The target is a bacterial DUF4258 domain-containing protein.

Target sequence: MFDINKLNSDLWLALDNNKDFFKQELYRELCEEHILYGIQVKELARREDRDDVLFLLLDSSNRYAVVHLTWTGKEEKNSYFPATRLYSNFTDVINANNY

Starting nanobody binder, numbered sequentially: QVQLQESGGGLVAAGGSLRLSCAASGNIKSPFLMGWYRQAPGKERELVASINYGGYTYYADSVKGRFTISRDNAKNTVYLAMASLKPEDTAVYYCAALVVEPGSVVIGSAGSFNYWGQGTQVTVSS

Predicted structure:
């Protein structure tokens, strides 16, 4: 389960998960072929040094995504973008992203 | 350790229908994404349809309106209902799955599937 206190506070800043600023940018960037297309998310935290955002997937799977947003404000033509890393649980997010 | 087994291929007359099935087995969480690729002789493998864990679907333009993908998350099974089949649909159809395993990272894009079936032949006679 997400706990901001388990993330390195030198790298990660908690987001107000009742806001939609980062998730709306994600939705603008997703093309139909992207693996996150059509999935509702909750923004949890961001990392300034890499322009990465941590999302919870709201599909009842308890999965997480770390997404490198492009900030183009529009649908990407290549489904590789925005680059997305999927994790099966929060422990895996911590292990890969606290450095 | 994840295995995908396709079934339901065969020979059918043009205009006919087939239903493909693919079951994912192994000690796994339900796949995040399941889908179907096809490869006709002399052609590159192409994504036909996919469906994510939440039920959102993608279809190639060549099959929209004729093919329907669905899944049963409890059975880890994906289906492809193919209607109004054309000779151009003749190909080997491959089931694919994206499984997000503990301790692994999966980079999300088209072609992120990490498990593949052996394929099932679909032949549409004119």
């Amino acid at each position: 389960m997400f706990d901001i206190n388990k993330l390195n506070s030198d790298l990660w800043l908690a987001l107000d998960n009742n806001k939609d600023f980062f998730k709306q940018e994600l939705y603008r960037e997703l093309c139909e072929e992207h693996i996150l297309y059509g999935i509702q998310v909750k923004e949890l935290a961001r990392r300034e040094d890499r322009d990465d955002v941590l999302f919870l997937l709201l599909d009842s799977s308890n999965r997480y995504a770390v997404v490198h947003l492009t900030w183009t404000g529009k649908e990407e033509k290549n489904s590789y973008f925005p680059a997305t890393r999927l994790y099966s649980n929060f422990t895996d997010v911590i292990n890969a992203n606290n450095y | 350790q994840v295995q995908l087994q396709e079934s339901g291929g065969g020979l059918v007359a043009a205009g006919g229908s087939l239903r493909l099935s693919c079951a994912a087995s192994g000690n796994i969480k339900s796949p995040f994404l399941m889908g179907w690729y096809r490869q006709a002789p002399g052609k590159e493998r192409e994504l036909v349809a996919s469906i994510n864990y939440g039920g959102y679907t993608y279809y190639a333009d060549s099959v929209k309106g004729r093919f329907t993908i669905s899944r049963d998350n409890a059975k880890n099974t994906v289906y492809l209902a193919m209607a109004s089949l054309k000779p151009e649909d003749t190909a080997v159809y491959y089931c694919a799955a994206l499984v997000v395993e503990p301790g692994s990272v999966v980079i999300g894009s088209a072609g992120s599937f990490n498990y593949w079936g052996q394929g099932t032949q679909v032949t549409v006679s004119s």

All structures and binding outcomes here are computed predictions, not measurements.

## Variant 1

In CDR1, K29 hydrogen-bonds to the backbone of target S61 and S88. What does K29E do?

Prediction: Computed affinity falls sharply, and no reliable pose emerges. Unlike lysine, glutamate cannot donate hydrogen bonds to backbone carbonyls, which may explain the loss.

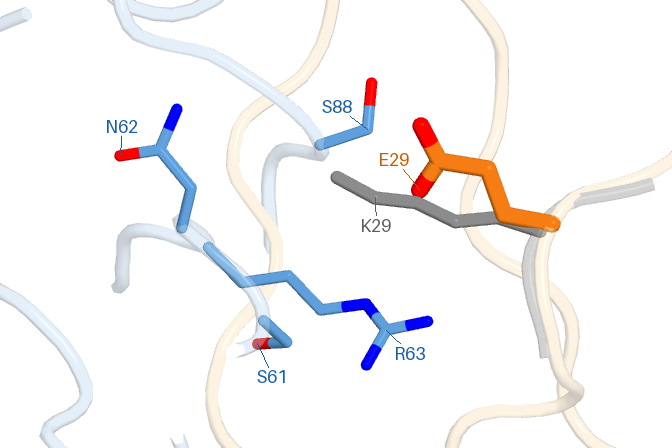
K29E overlaid on the earlier pose near target S61 and S88, with the old side chain gray, the new orange and target residues blue. These views use one predicted model apiece and draw its polar contacts as dashes; the text counts only contacts that most of the models share.

## Variant 2

P102 in CDR3 only grazes target S88, N89 and D92. How does P102I fare?

Prediction: It ranks far lower, without a dependable pose. Proline's rigidity may help shape the loop.

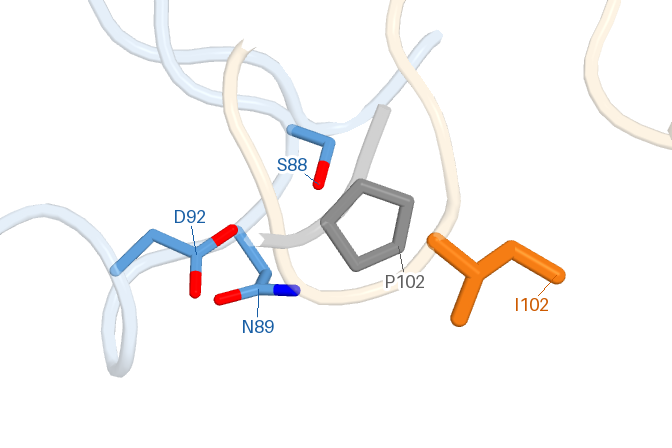
P102I overlaid on the earlier pose near target S88, N89 and D92.

## Variant 3

In CDR3, V100 rests against target L86, Y87 and S88, while the A110 backbone hydrogen-bonds to target S79. What follows from V100L with A110R?

Prediction: The pair is expected to enhance affinity and becomes the current lead. L100 contacts target R63, L86 and S88, while R110 lies against target E33, their backbones hydrogen-bonded. Longer reach may help at either position.

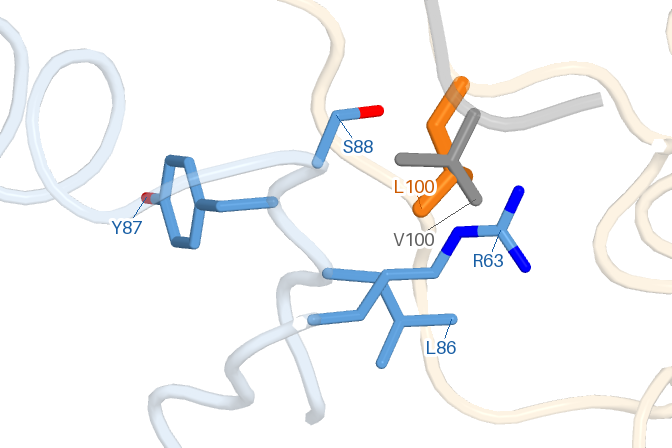
V100L with target R63, L86, Y87 and S88.

## Variant 4

P31 in CDR1 brushes target R63, and Y53 in CDR2 leans on target D59 and S61. What about P31R with Y53L?

Prediction: The variant ranks much worse and has no convincing pose. Repulsion from target R63 or loss of the aromatic ring could be responsible.

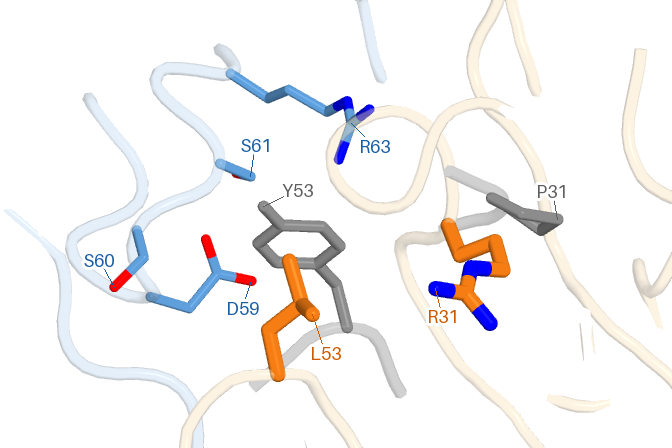
P31R and Y53L with target D59, S61 and R63.

## Variant 5

In CDR2, N52 contacts target I39, and Y56 target Y37 and G38. In CDR3, I107 contacts target Y80, while S109 skims target E33, I35 and S79. How do N52L, Y56I, I107V and S109G perform together?

Prediction: Modelled affinity rises, and all four join the current lead. L52 and I56 meet target I39, while V107 settles against target I35 and L86 and pairs backbones with T84. Better hydrophobic packing is plausible, though no single replacement can be credited.

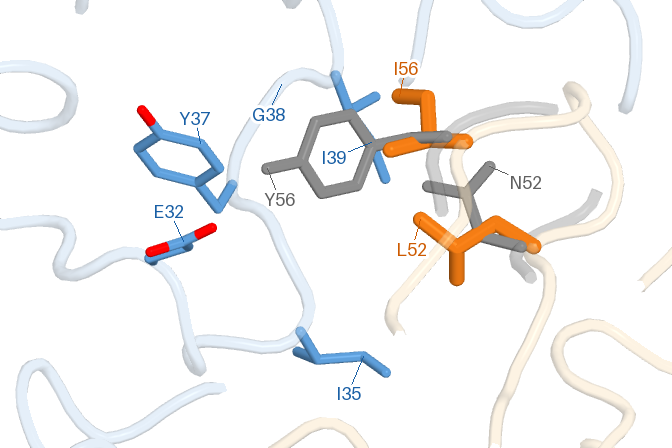
N52L and Y56I with target Y37, G38 and I39.

## Variant 6

V105 in CDR3 makes scant contact with target T84, R85 and L86. What is the effect of V105K?

Prediction: It is expected to reduce affinity greatly, leaving no trustworthy pose. A positive charge near target R85 may be unfavorable, and valine may better suit a backbone running alongside this strand.

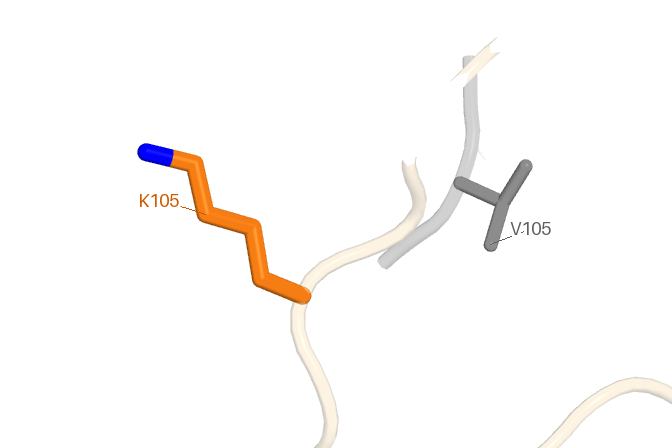
V105K overlaid on the earlier pose, with no target residue close enough to draw.

## Variant 7

S104 in CDR3 sits against target Y87. What happens with S104G?

Prediction: It ranks higher and becomes the current lead. The G104 backbone hydrogen-bonds to target R85, V105 pairs backbones with target L86, and V107 gains contact with target T84. Glycine's flexibility probably helps the loop align with the strand.

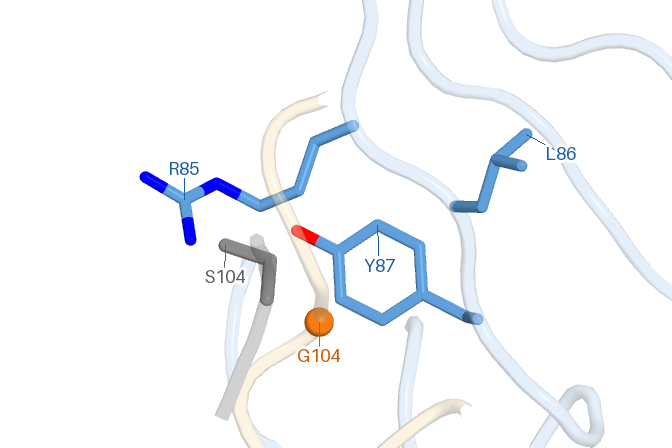
S104G with target R85, L86 and Y87.

## Variant 8

The G109 backbone in CDR3 hydrogen-bonds to target S79. How does the reversion G109S compare?

Prediction: Computed affinity is essentially unchanged, and the current lead keeps glycine. Serine only brushes target E33, I35 and S79, suggesting that the bond is dispensable.

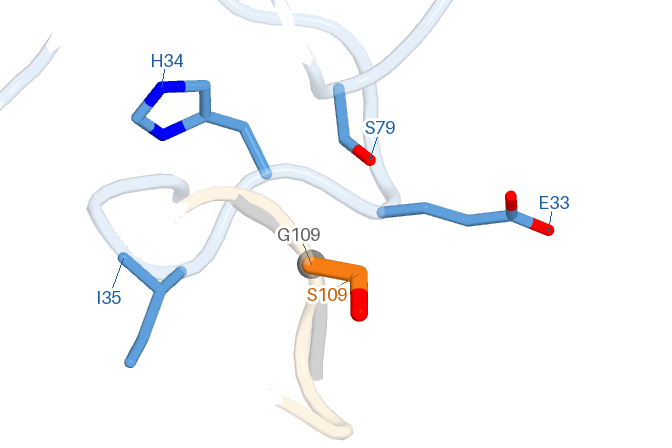
G109S with target E33, I35 and S79.

## Variant 9

Y53 in CDR2 rests on target S61. What does Y53K do?

Prediction: Modelled affinity falls steeply. K53 sits near target R63, where the like charges probably repel. Binder K29 and S30 also lose their hydrogen bonds to target S88 and R63.

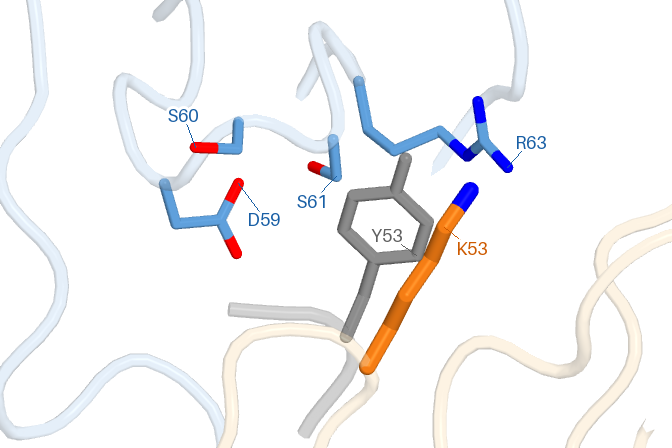
Y53K with target D59, S61 and R63.

## Variant 10

P31 in CDR1 has only glancing contact with target R63. Where does P31V rank?

Prediction: It ranks lower, although valine's contact is similarly faint. Binder S30 loses its hydrogen bond to target R63, and K29 trades its bond to target S88 for one to R63. Proline may hold these neighbors in place.

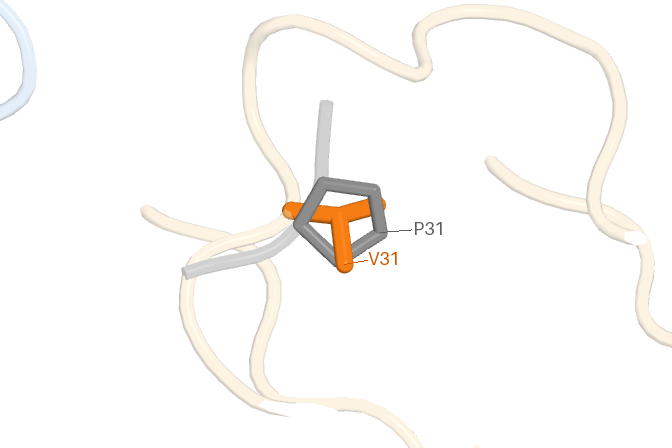
P31V, with no target residue close enough to draw.

## Variant 11

Y53 in CDR2 contacts target S61. In CDR3, L98 grazes target I35, L100 contacts target R63 and L86 through S88, and V107 contacts target I35, T84 and L86, pairing backbones with T84. What comes of Y53F, L98Q, L100I and V107P?

Prediction: The combination ranks far worse. F53 still meets target S61, but Q98 has no steady partner and I100 loses target R63. Binder G108 and R110 lose backbone bonds to target I35 and E33. P107, lacking an amide hydrogen, no longer bonds to target T84, one plausible cause among several.

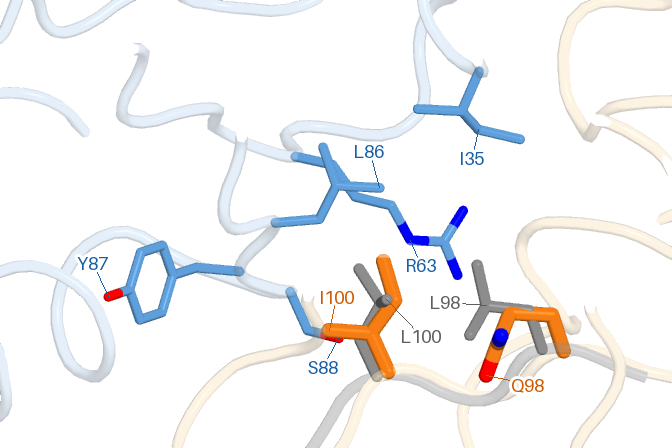
L98Q and L100I with target I35, R63 and L86.

## Variant 12

F32 in CDR1 nestles among target I35, L57, R63 and L86. In CDR3, G103 and V106 lightly touch the target around R85, and G108 pairs backbones with target I35. How do F32A, G103Y, V106D and G108R fare?

Prediction: Expected affinity falls heavily, with no credible pose. Removing the ring from a hydrophobic patch or crowding position 108 could contribute, but the effects cannot be separated.

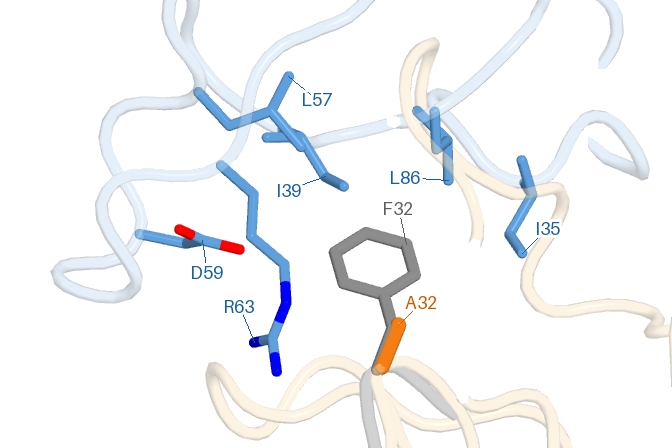
F32A overlaid on the earlier pose near target I35, L57, R63 and L86.

## Variant 13

In CDR3, the G104 backbone bonds to target R85, and V106 skims target T84 and R85. What about G104F with V106Q?

Prediction: The pair ranks worse, even though F104 lies against target R85 and Y87 and Q106 hydrogen-bonds to the target T84 backbone. These contacts do not explain the decline, though lost glycine flexibility might.

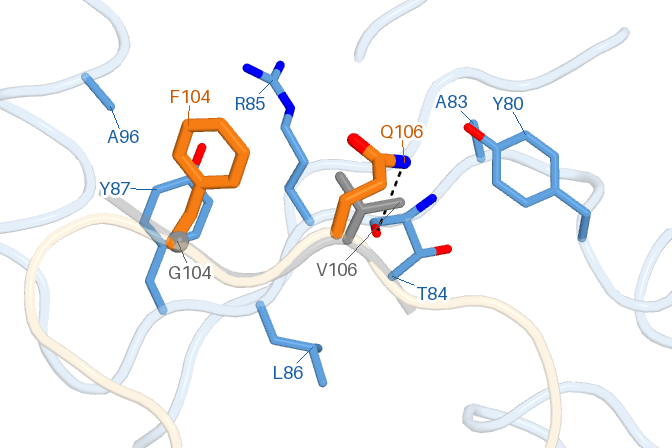
G104F and V106Q with target T84, R85 and Y87.

## Variant 14

G109 in CDR3 bonds to target S79 through its backbone. What follows from G109L?

Prediction: It is expected to reduce affinity substantially. Leucine hardly engages target E33, I35 or S79, and binder R110 stops resting against target E33. Since serine is tolerated, bulk is the likely problem.

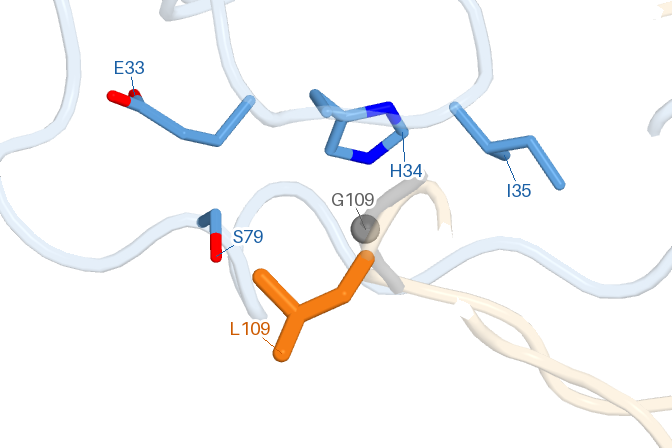
G109L with target E33, I35 and S79.

## Variant 15

Binder L33, in CDR1, just reaches target I35. How does L33A compare?

Prediction: It ranks about level and is not carried forward. Alanine has no stable contact, and binder R110 loses its bond to target H34, apparently at little cost.

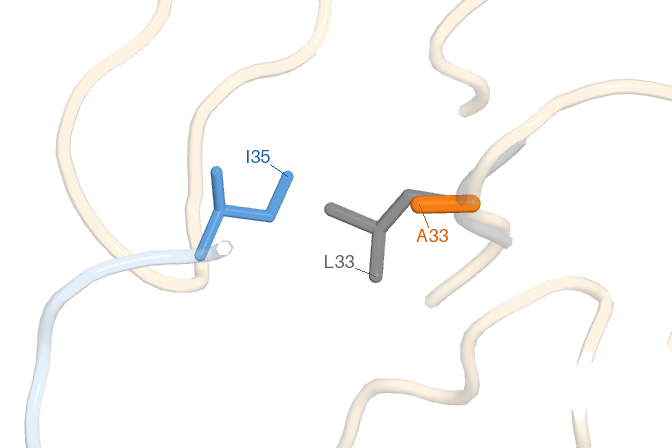
L33A with target I35.

## Variant 16

R110 in CDR3 lies against target E33, pairs backbones with it, and hydrogen-bonds to the target backbone at H34 and Y37. What does R110N do?

Prediction: Computed affinity falls. Of those contacts, only the backbone pairing survives, and binder G108 loses its bond to target I35, although V106 gains contact with target R85. Asparagine is probably too short to span this target loop.

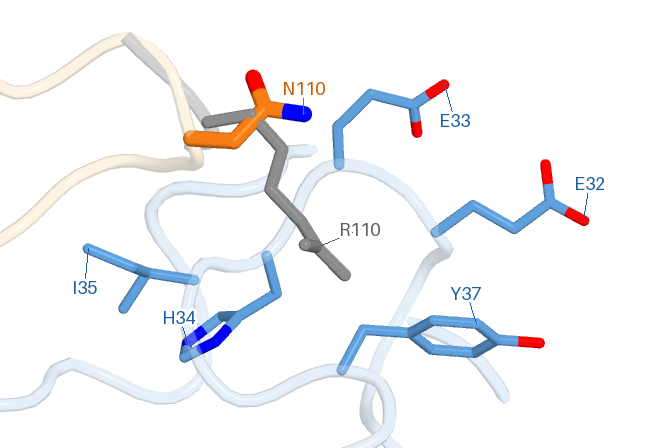
R110N with target E33, H34 and Y37.

## Variant 17

In CDR2, L52 contacts target I35 and I39, and I56 target G38 and I39. In CDR3, the G104 and G108 backbones bond to target R85 and I35. Where does combining L52D, I56L, G104A and G108R lead?

Prediction: The variant ranks much lower and cannot be placed reliably. A charge against hydrophobic residues, or the loss of either glycine, may be to blame.

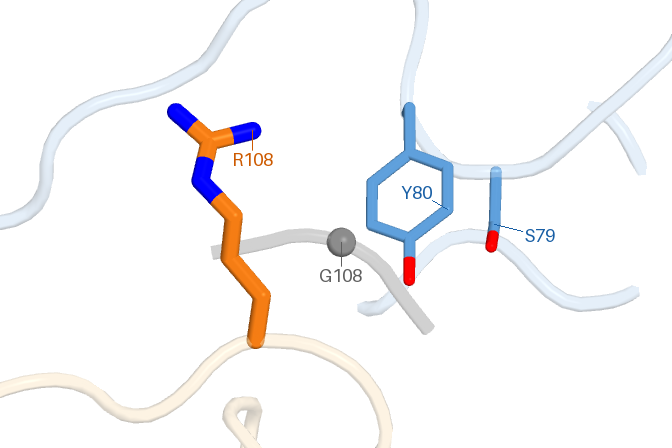
G108R overlaid on the earlier pose near target S79 and Y80.

## Variant 18

The S30 backbone in CDR1 bonds to target R63. In CDR3, P102 grazes target Y87 and D92, while V105 and V107 pair backbones with target L86 and T84, V107 also covering target I35 and L86. What results from S30N, P102V, V105A and V107N?

Prediction: Modelled affinity falls greatly, and the pose is uncertain. Polar asparagine on a hydrophobic patch, or a looser CDR3, could explain it.

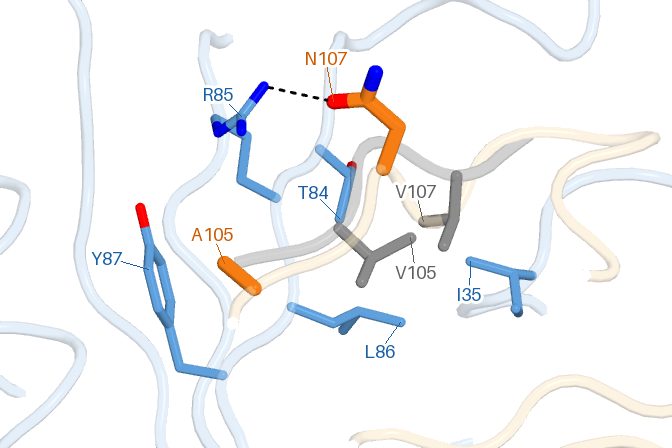
V105A and V107N with target I35, T84 and L86.

## Variant 19

L52 in CDR2 covers target I35 and I39, and V105 in CDR3 pairs backbones with target L86. How do L52F and V105E perform?

Prediction: They rank far worse. Both positions keep those contacts, but binder R110 loses its packing against target E33 and its bond to H34. The contacts leave so large a drop mostly unexplained.

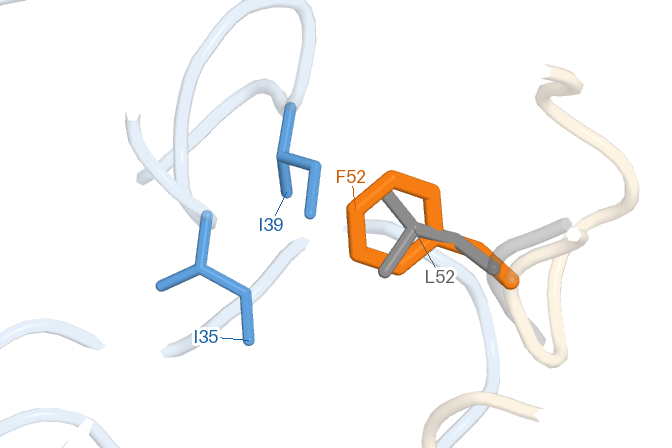
L52F with target I35 and I39.

## What the predictions favor

The best design is variant 7, which ranks far higher than the start and has a confidently modelled interface. It carries N52L, Y56I, V100L, S104G, I107V, S109G and A110R.

Final sequence: QVQLQESGGGLVAAGGSLRLSCAASGNIKSPFLMGWYRQAPGKERELVASILYGGITYYADSVKGRFTISRDNAKNTVYLAMASLKPEDTAVYYCAALVLEPGGVVVGGRGSFNYWGQGTQVTVSS

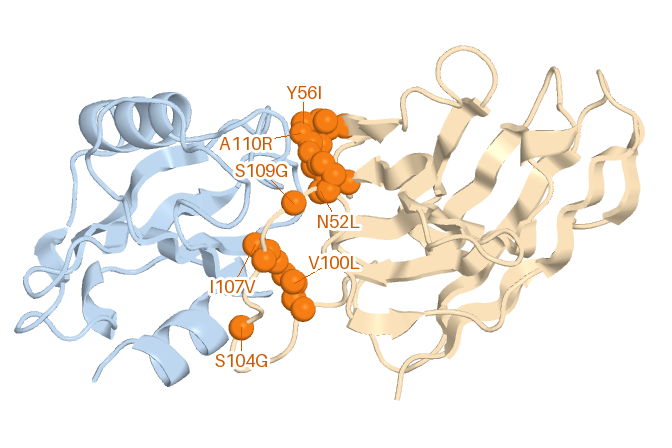
The final complex, with the target pale blue, the binder pale orange and side chains that differ from the start as orange spheres.

The predictions favor hydrophobic cover for target I35, I39, L57 and L86, supplied by the binder's aromatic F32 and aliphatic L52, I56, L100 and V107. They also favor a CDR3 backbone bonded along target T84 to L86, with glycine at 104 and valine at 105. Binder G108 and the long side chain of R110 engage the target's E33 to Y37 loop, while K29 and S30 bond to target S88 and R63.

In the binder, the models argue against glutamate at 29, lysine at 53 or 105, bulk at 109, a shorter side chain at 110, and replacing P31 or P102. Warnings against shrinking F32, enlarging G108 or making positions 52 and 107 polar are less certain, because they rest on combined replacements.